# Editing a two-helix minibinder against an OmpW/AlkL family protein

The binder covered a largely hydrophobic surface of an OmpW/AlkL family protein from Pluralibacter gergoviae, formed by the N-terminal helical segment, neighbouring strands and an adjoining loop. All structures and binding effects were computed rather than measured, and may be mistaken.

Target sequence: MQINIKRVTSLLLISMTAVLINKPAVGAENFSDNNRWWVRAGPAFIAFDEGVRMSVTGHHVPGAGLKVKNNLALLSEFGYRLTPAWSLGLTVGVPPTTSLHSRGSIAQAGRVGKVTYAPAALTLQYQFNQLGDFHPYLGAGPAFMRVFNTHDDAVKSLHVKNAWGAVMQAGAEYQLTERFGVFLDVKKLILRTDASGYMNGARTHARVRLDPLVVQTGIALHF

Starting binder, 82 residues: DDEDEEDEEEEIEQLEEIFRTMRKIIELTRELEKLLEEYARARDSGPEELEELSRQIREVLEELFKEQIKLVKLVMEYIMSD

Each variant was made from, and compared with, the best binder up to that point, called the parent sequence.

## Glu11Gln + Arg30Tyr

In the binder's first helix, Glu11 lay against target Arg7, and Arg30 grazed target Tyr174 and Leu176. With both edits in place, the variant was predicted to roughly match the parent sequence, which was retained. Tyr30 packed against Leu176 while Gln11 nearly lost Arg7, so a small gain may have offset a small loss.

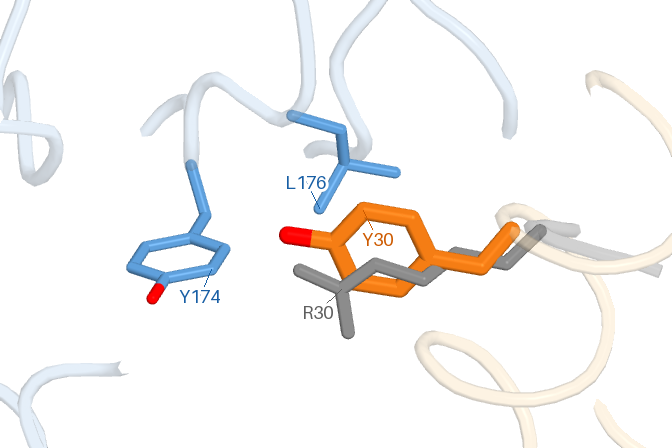
Arg30Tyr beside target Tyr174 and Leu176, with the old side chain gray, the new one orange and target residues blue. The close-ups each come from a single predicted structure, whose polar contacts are dashed; the text counts only contacts that most of the models share.

## Tyr78Lys + Ile79Arg

Near the end of the second helix, Tyr78 packed against target Arg7 and made a backbone hydrogen bond to it. Ile79 contacted target Val8, Val186 and Leu213, and its backbone bonded to that of target Asn4. Following these edits, the target was expected to be bound far more weakly. No reliable pose emerged, plausibly because positive charges had been placed beside an arginine and in a hydrophobic patch.

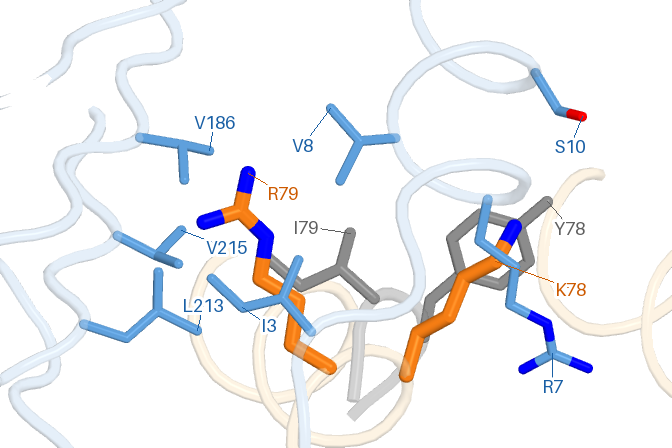
Tyr78Lys + Ile79Arg, overlaid on the earlier pose, near target Arg7, Val8, Val186 and Leu213.

## Glu11Ala + Gln68Glu

Binder Glu11 touched target Arg7, while Gln68, in the second helix, rested on target Pro43 and Thr217. The pair was judged a predicted loss for binding. Ala11 scarcely reached Arg7 and binder Leu15 left target Ile14, although binder Tyr78 gained a hydrogen bond to target Ser10. Glu68 kept its neighbours, so burying its charge may have contributed.

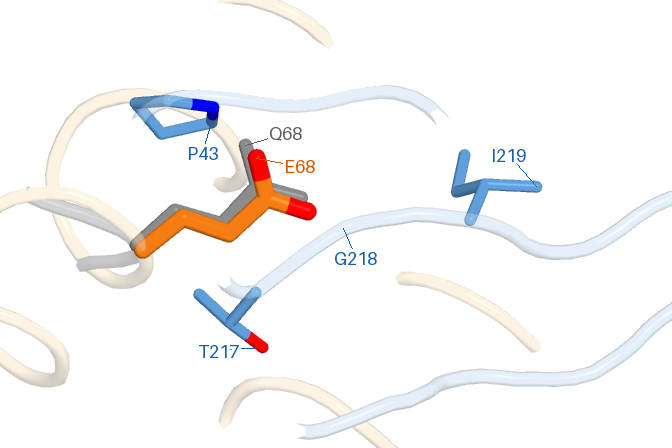
Gln68Glu beside target Pro43 and Thr217.

## Gln68Ile + Val72Gln

One turn beyond Gln68 and its contacts with target Pro43 and Thr217, binder Val72 sat among target Phe45, Val215, Gln216 and Thr217. Much weaker binding was computed for this variant. It could not be placed with confidence. A longer, polar side chain probably suited the snug site at 72 poorly, though Ile68 could share responsibility.

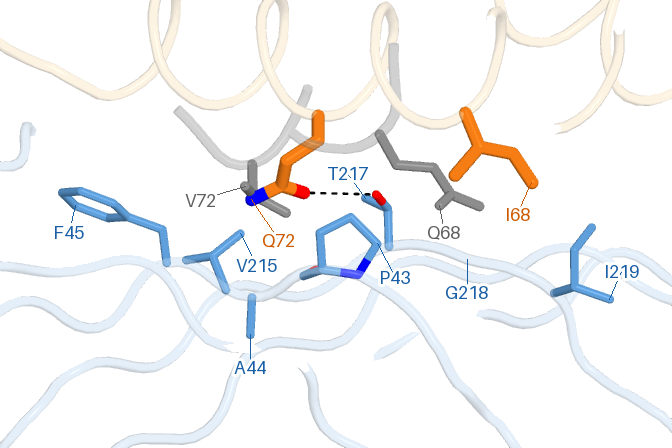
Gln68Ile + Val72Gln near target Pro43, Phe45, Val215 and Thr217.

## Val75Ala

Val75, in the binder's second helix, contacted target Leu11, Leu184 and Val215. The modelled edit appeared to enhance binding, and the variant became the parent sequence. Ala75 kept only Leu11, but binder Glu11 formed a salt bridge with target Arg7, and binder Met22 and Ile26 reached target Ile14 and Ala18, respectively. The smaller side chain may have let the first helix settle closer.

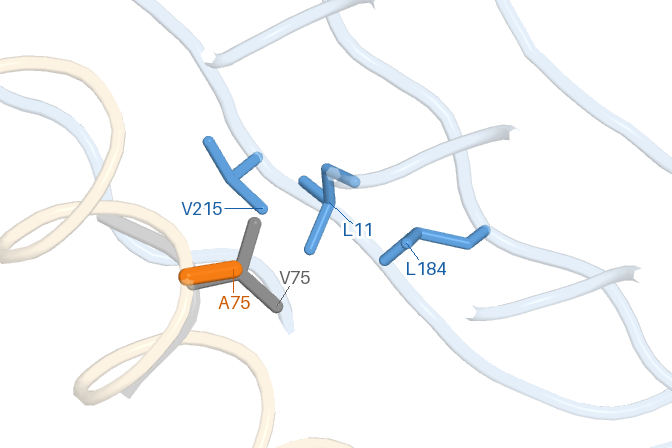
Val75Ala among target Leu11, Leu184 and Val215.

## Phe65Tyr + Lys73Arg

Along the second helix, Phe65 touched target Pro43 and Leu74, and Lys73 lay across target Phe45 and Leu72. With these edits, the binder was predicted to underperform the parent sequence. Tyr65 lost Leu74, Arg73 only brushed its partners, and binder Arg30 left target Pro24. The added hydroxyl and the broad guanidinium group may each have fitted these nonpolar surfaces less well.

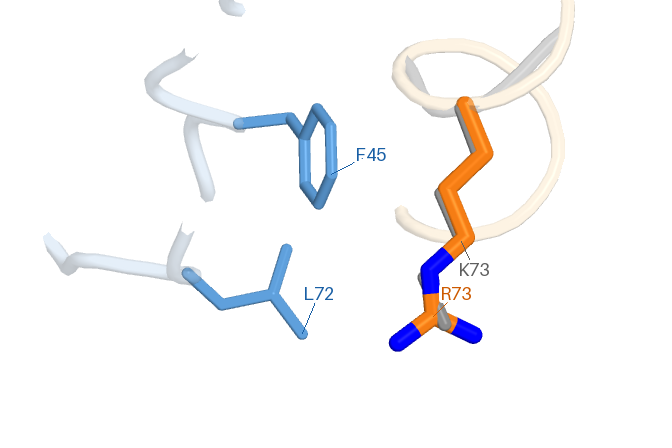
Lys73Arg beside target Phe45 and Leu72.

## Lys73Tyr

Binder Lys73, which spanned target Phe45 and Leu72, was next changed alone. Following the edit, the target was predicted to be bound far less well. Tyr73 retained Phe45 but lost Leu72. Lysine's slim, flexible chain seemed to fit better than either tyrosine or arginine, although this contact change hardly explained so large a drop.

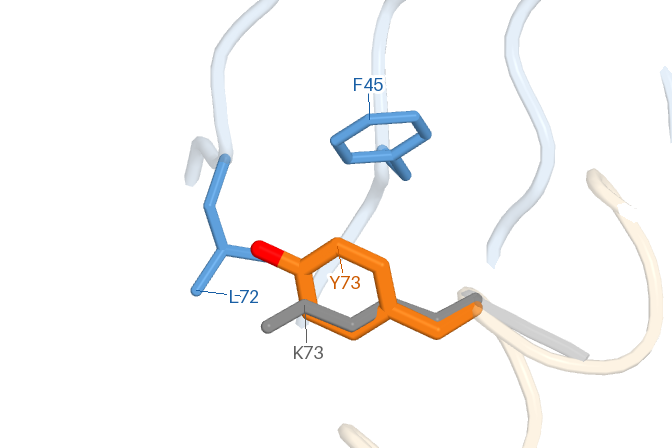
Lys73Tyr beside target Phe45 and Leu72.

## Gln68His

This edit replaced the binder glutamine resting on target Pro43 and Thr217. It amounted to a large predicted loss for binding. His68 kept both contacts, reached target Gly218 and hydrogen-bonded to Thr217, but binder Arg30, Ile69 and Ile79 lost target Pro24, Leu72 and Val186, respectively. Accommodating the ring apparently disturbed packing elsewhere.

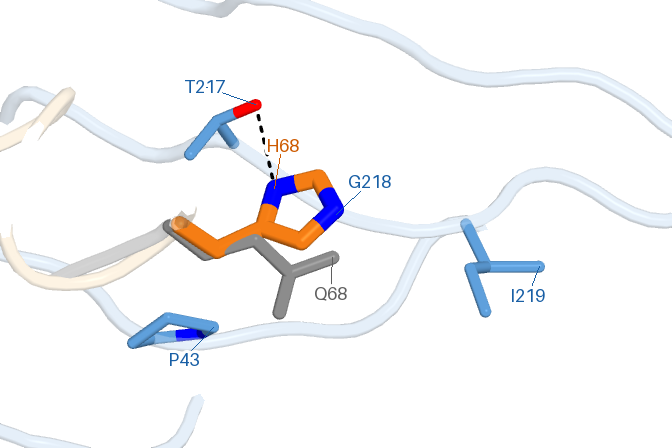
Gln68His against target Pro43, Thr217 and Gly218.

## Ala75Asn

Binder Ala75 touched only target Leu11. Far weaker binding was computed for asparagine here. Asn75 still touched Leu11, and binder Gln68 and Val72 gained contacts, but binder Met22, Arg30 and Ile69 lost target Ile14, Leu176 and Leu72, respectively. Together with the valine result, this suggested a tight, nonpolar site best suited to a small side chain.

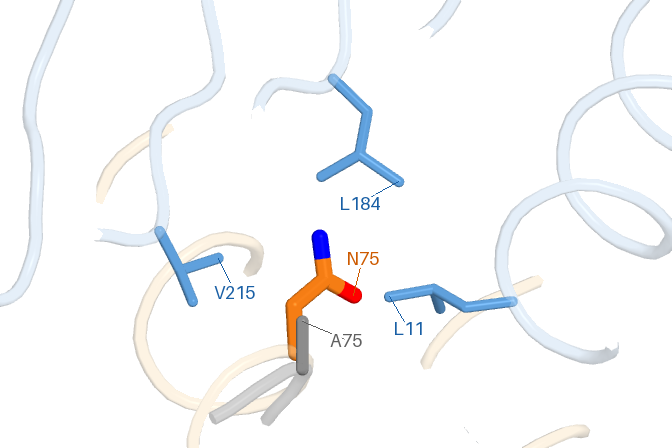
Ala75Asn among target Leu11, Leu184 and Val215.

## Phe19Leu + Ile69Val

Phe19, in the first helix, covered target Ile14, Thr17, Ala18 and Ile21, while Ile69, in the second, met target Pro43 and Leu72. In the model, the pair appeared to improve binding, and both edits were carried forward. Leu19 gave up Ile21, and Val69 kept both partners. Binder Ile26 reached target Tyr174, while binder Arg30 lost target Asn22 and Pro24. Trimming bulk may have eased the fit, but neither edit was tested alone.

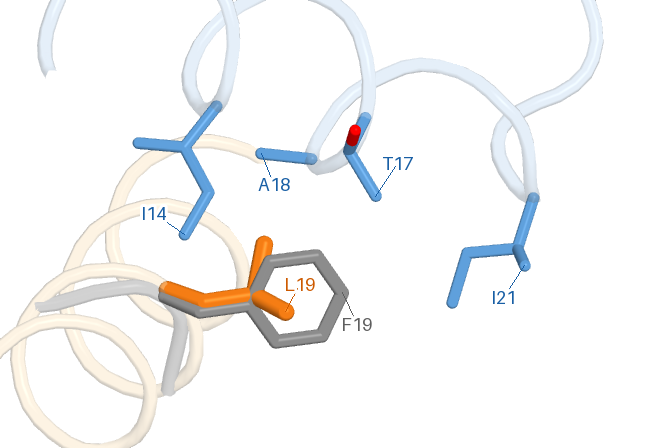
Phe19Leu along target Ile14, Thr17, Ala18 and Ile21.

## Leu71Phe

Leu71, in the second helix, leaned on target Thr217. With phenylalanine in place, the binder was predicted to fall far short of the parent sequence. Phe71 also reached target Leu184, and binder Arg30 bonded to the backbone of target Asn22. However, binder Met22 lost target Ile14, and binder Ile26 and Arg30 lost target Tyr174. The ring probably displaced the first helix.

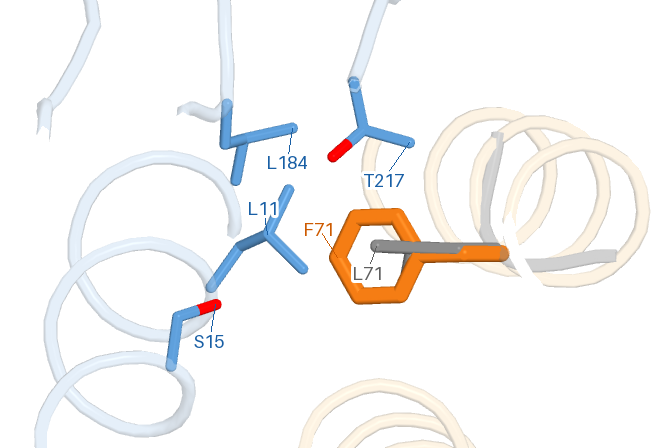
Leu71Phe near target Leu184 and Thr217.

## Glu11Ser + Met22Phe

In the first helix, Glu11 formed a salt bridge with target Arg7, and Met22 contacted target Ile14, Ser15 and Ala18. After these edits, the target was expected to be held much less tightly. Ser11 lost the bridge, Phe22 exchanged Ile14 for target Val182, and binder Ile26 and Leu36 left target Tyr174 and Phe180. Either the missing charge or crowding by the ring could have been responsible.

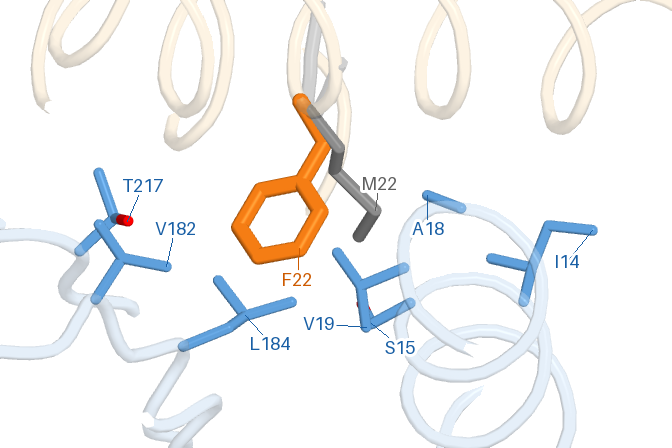
Met22Phe among target Ile14, Ser15, Ala18 and Val182.

## Gln14Pro + Arg30Lys

Binder Gln14 now only skimmed target Arg7. Binder Arg30 hydrogen-bonded to target Tyr174 and the backbone of target Lys23, and touched target Leu176. The edits were predicted to make little difference, and the parent sequence stayed. Pro14 had no persistent target contact, while Lys30 kept Leu176 and bonded to target Asn22. Both positions seemed tolerant, despite proline's tendency to disrupt helices.

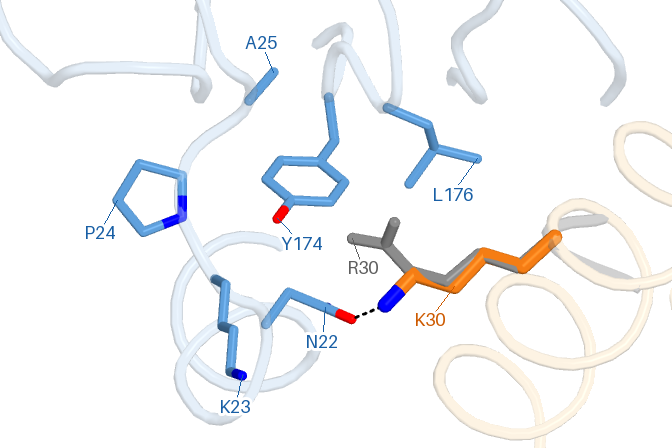
Arg30Lys near target Asn22, Lys23, Tyr174 and Leu176.

## Tyr78Glu + Ile79Gly

Binder Tyr78 lay against target Arg7 and Ser10, and binder Ile79 against target Arg7, Val8, Val186 and Leu213; both also made backbone hydrogen bonds. Greatly weakened binding was computed. The variant found no dependable pose. Glutamate might have paired with Arg7, but losing both large side chains probably removed an anchor, and glycine may have frayed the helix.

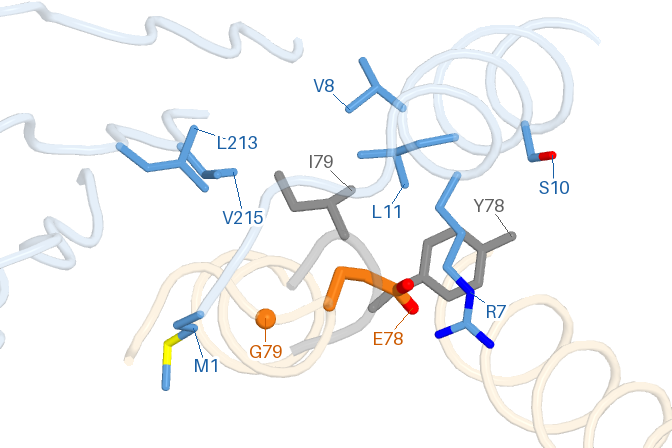
Tyr78Glu + Ile79Gly, overlaid on the earlier pose, near target Arg7, Val8, Ser10 and Leu213.

## Val69Leu + Tyr78Ala

Binder Val69 contacted target Pro43 and Leu72, and binder Tyr78 covered target Arg7 and Ser10. As modelled, the pair appeared to impair binding severely. Its placement on the target was uncertain. Every variant lacking Tyr78 had behaved this way, suggesting that the ring mattered, but each carried a second edit, here Leu69.

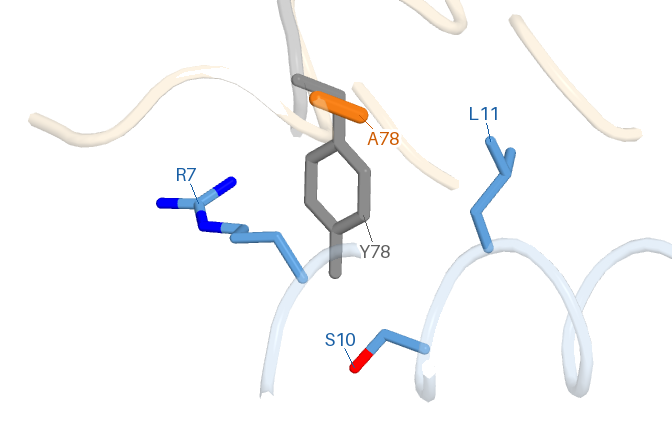
Tyr78Ala beside target Arg7, Ser10 and Leu11.

## Val72Ala + Met80Gln

Binder Val72 nestled among target Ala44, Phe45, Val215, Gln216 and Thr217, and binder Met80 touched target Met1 and Leu213. With these edits, the binder was predicted to trail the parent sequence. Ala72 retained only Phe45 and Val215, and binder Gln68 shifted toward target Gly218. Gln80 kept its partners. An underfilled site at 72 was a likely cause, though added polarity at 80 may also have counted.

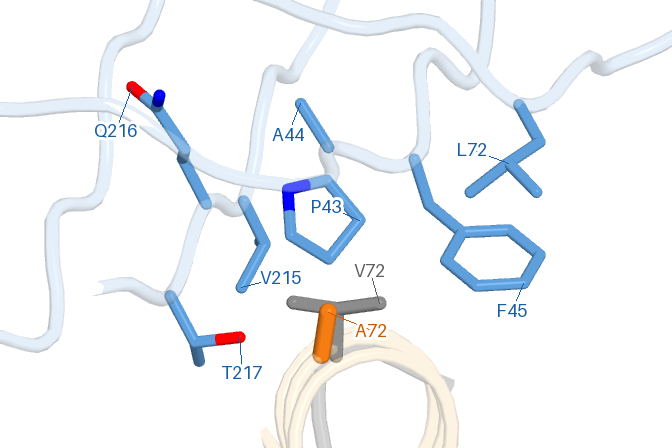
Val72Ala among target Ala44, Phe45, Val215, Gln216 and Thr217.

## Glu33Asp + Leu36Val

Late in the first helix, Glu33 lay against Thr177 and Phe180 of the target loop, and Leu36 touched Phe180. Following these edits, the target was predicted to be bound better, and the variant became the parent sequence. Asp33 added a hydrogen bond to Thr177, plus a salt bridge and a backbone hydrogen bond with target Arg179. Val36 touched Arg179 and Phe180, and binder Leu32 reached Phe180, although contacts with target Tyr174 were lost. Together, the shorter side chains probably let the loop approach more closely.

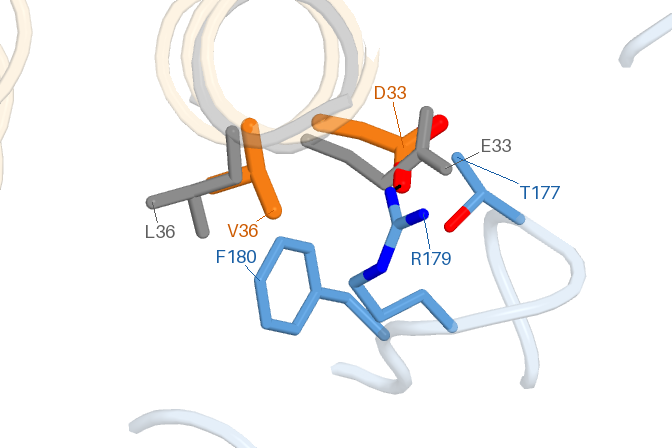
Glu33Asp + Leu36Val against target Thr177, Arg179 and Phe180.

## Phe65Leu

Binder Phe65 rested on target Pro43 and Leu74. The edit was judged about neutral for predicted binding and was not carried forward. Leu65 kept only Pro43. The Leu74 contact therefore seemed dispensable, so its loss alone was unlikely to explain the earlier result for Phe65Tyr + Lys73Arg.

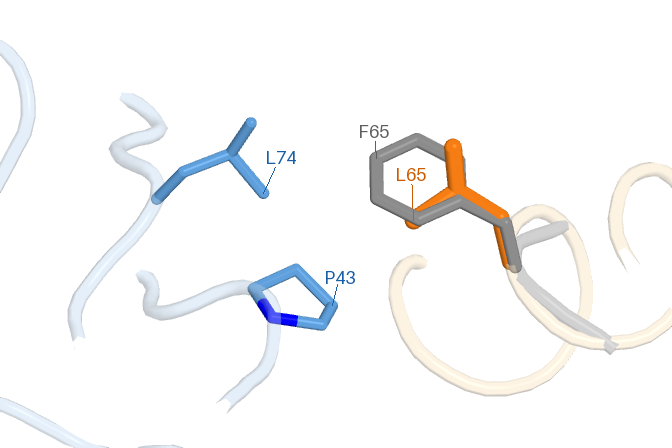
Phe65Leu beside target Pro43 and Leu74.

## The resulting design

The best design combined Phe19Leu, Glu33Asp, Leu36Val, Ile69Val and Val75Ala. It was predicted to bind far better than the starting binder, with a confidently modelled interface.

Final binder: DDEDEEDEEEEIEQLEEILRTMRKIIELTRELDKLVEEYARARDSGPEELEELSRQIREVLEELFKEQVKLVKLAMEYIMSD

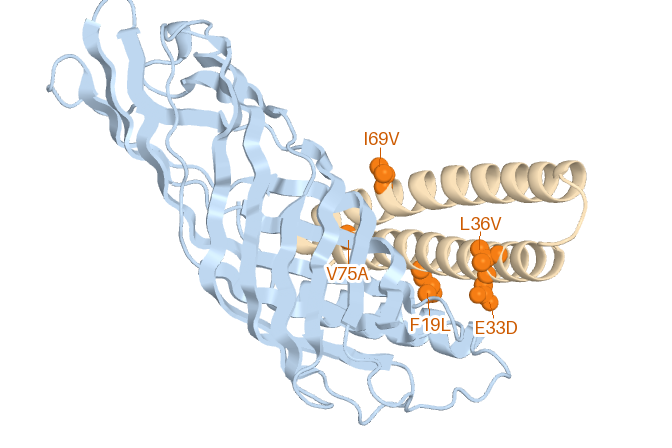
The final complex, with the target pale blue, the binder pale orange and side chains that differ from the start as orange spheres.

## What the predictions favored

The predictions favored close, mostly nonpolar packing of the binder's second helix on the target strands: small Ala75, medium-sized Val72 and Leu71, neutral Gln68 and flexible Lys73. Binder Tyr78 and Ile79 appeared to anchor the helix end at target Arg7 and the neighbouring hydrophobic patch. Compact Leu19 and Val69 were favored as a pair, as were Asp33 and Val36, which placed a short acid and a small hydrophobe against target Arg179 and Phe180. Binder positions 14 and 30 seemed permissive, and 65 accepted leucine.

The changes to avoid were rings at binder positions 68, 71 and 73, and anything larger or more polar than alanine at 75. Less certainly, because the edits came in pairs, the predictions disfavored a ring at 22, a smaller or polar residue at 72, and charged or very small residues at 78 and 79. Every retained edit shortened a side chain, and extra local contacts repeatedly came at the expense of the fit elsewhere.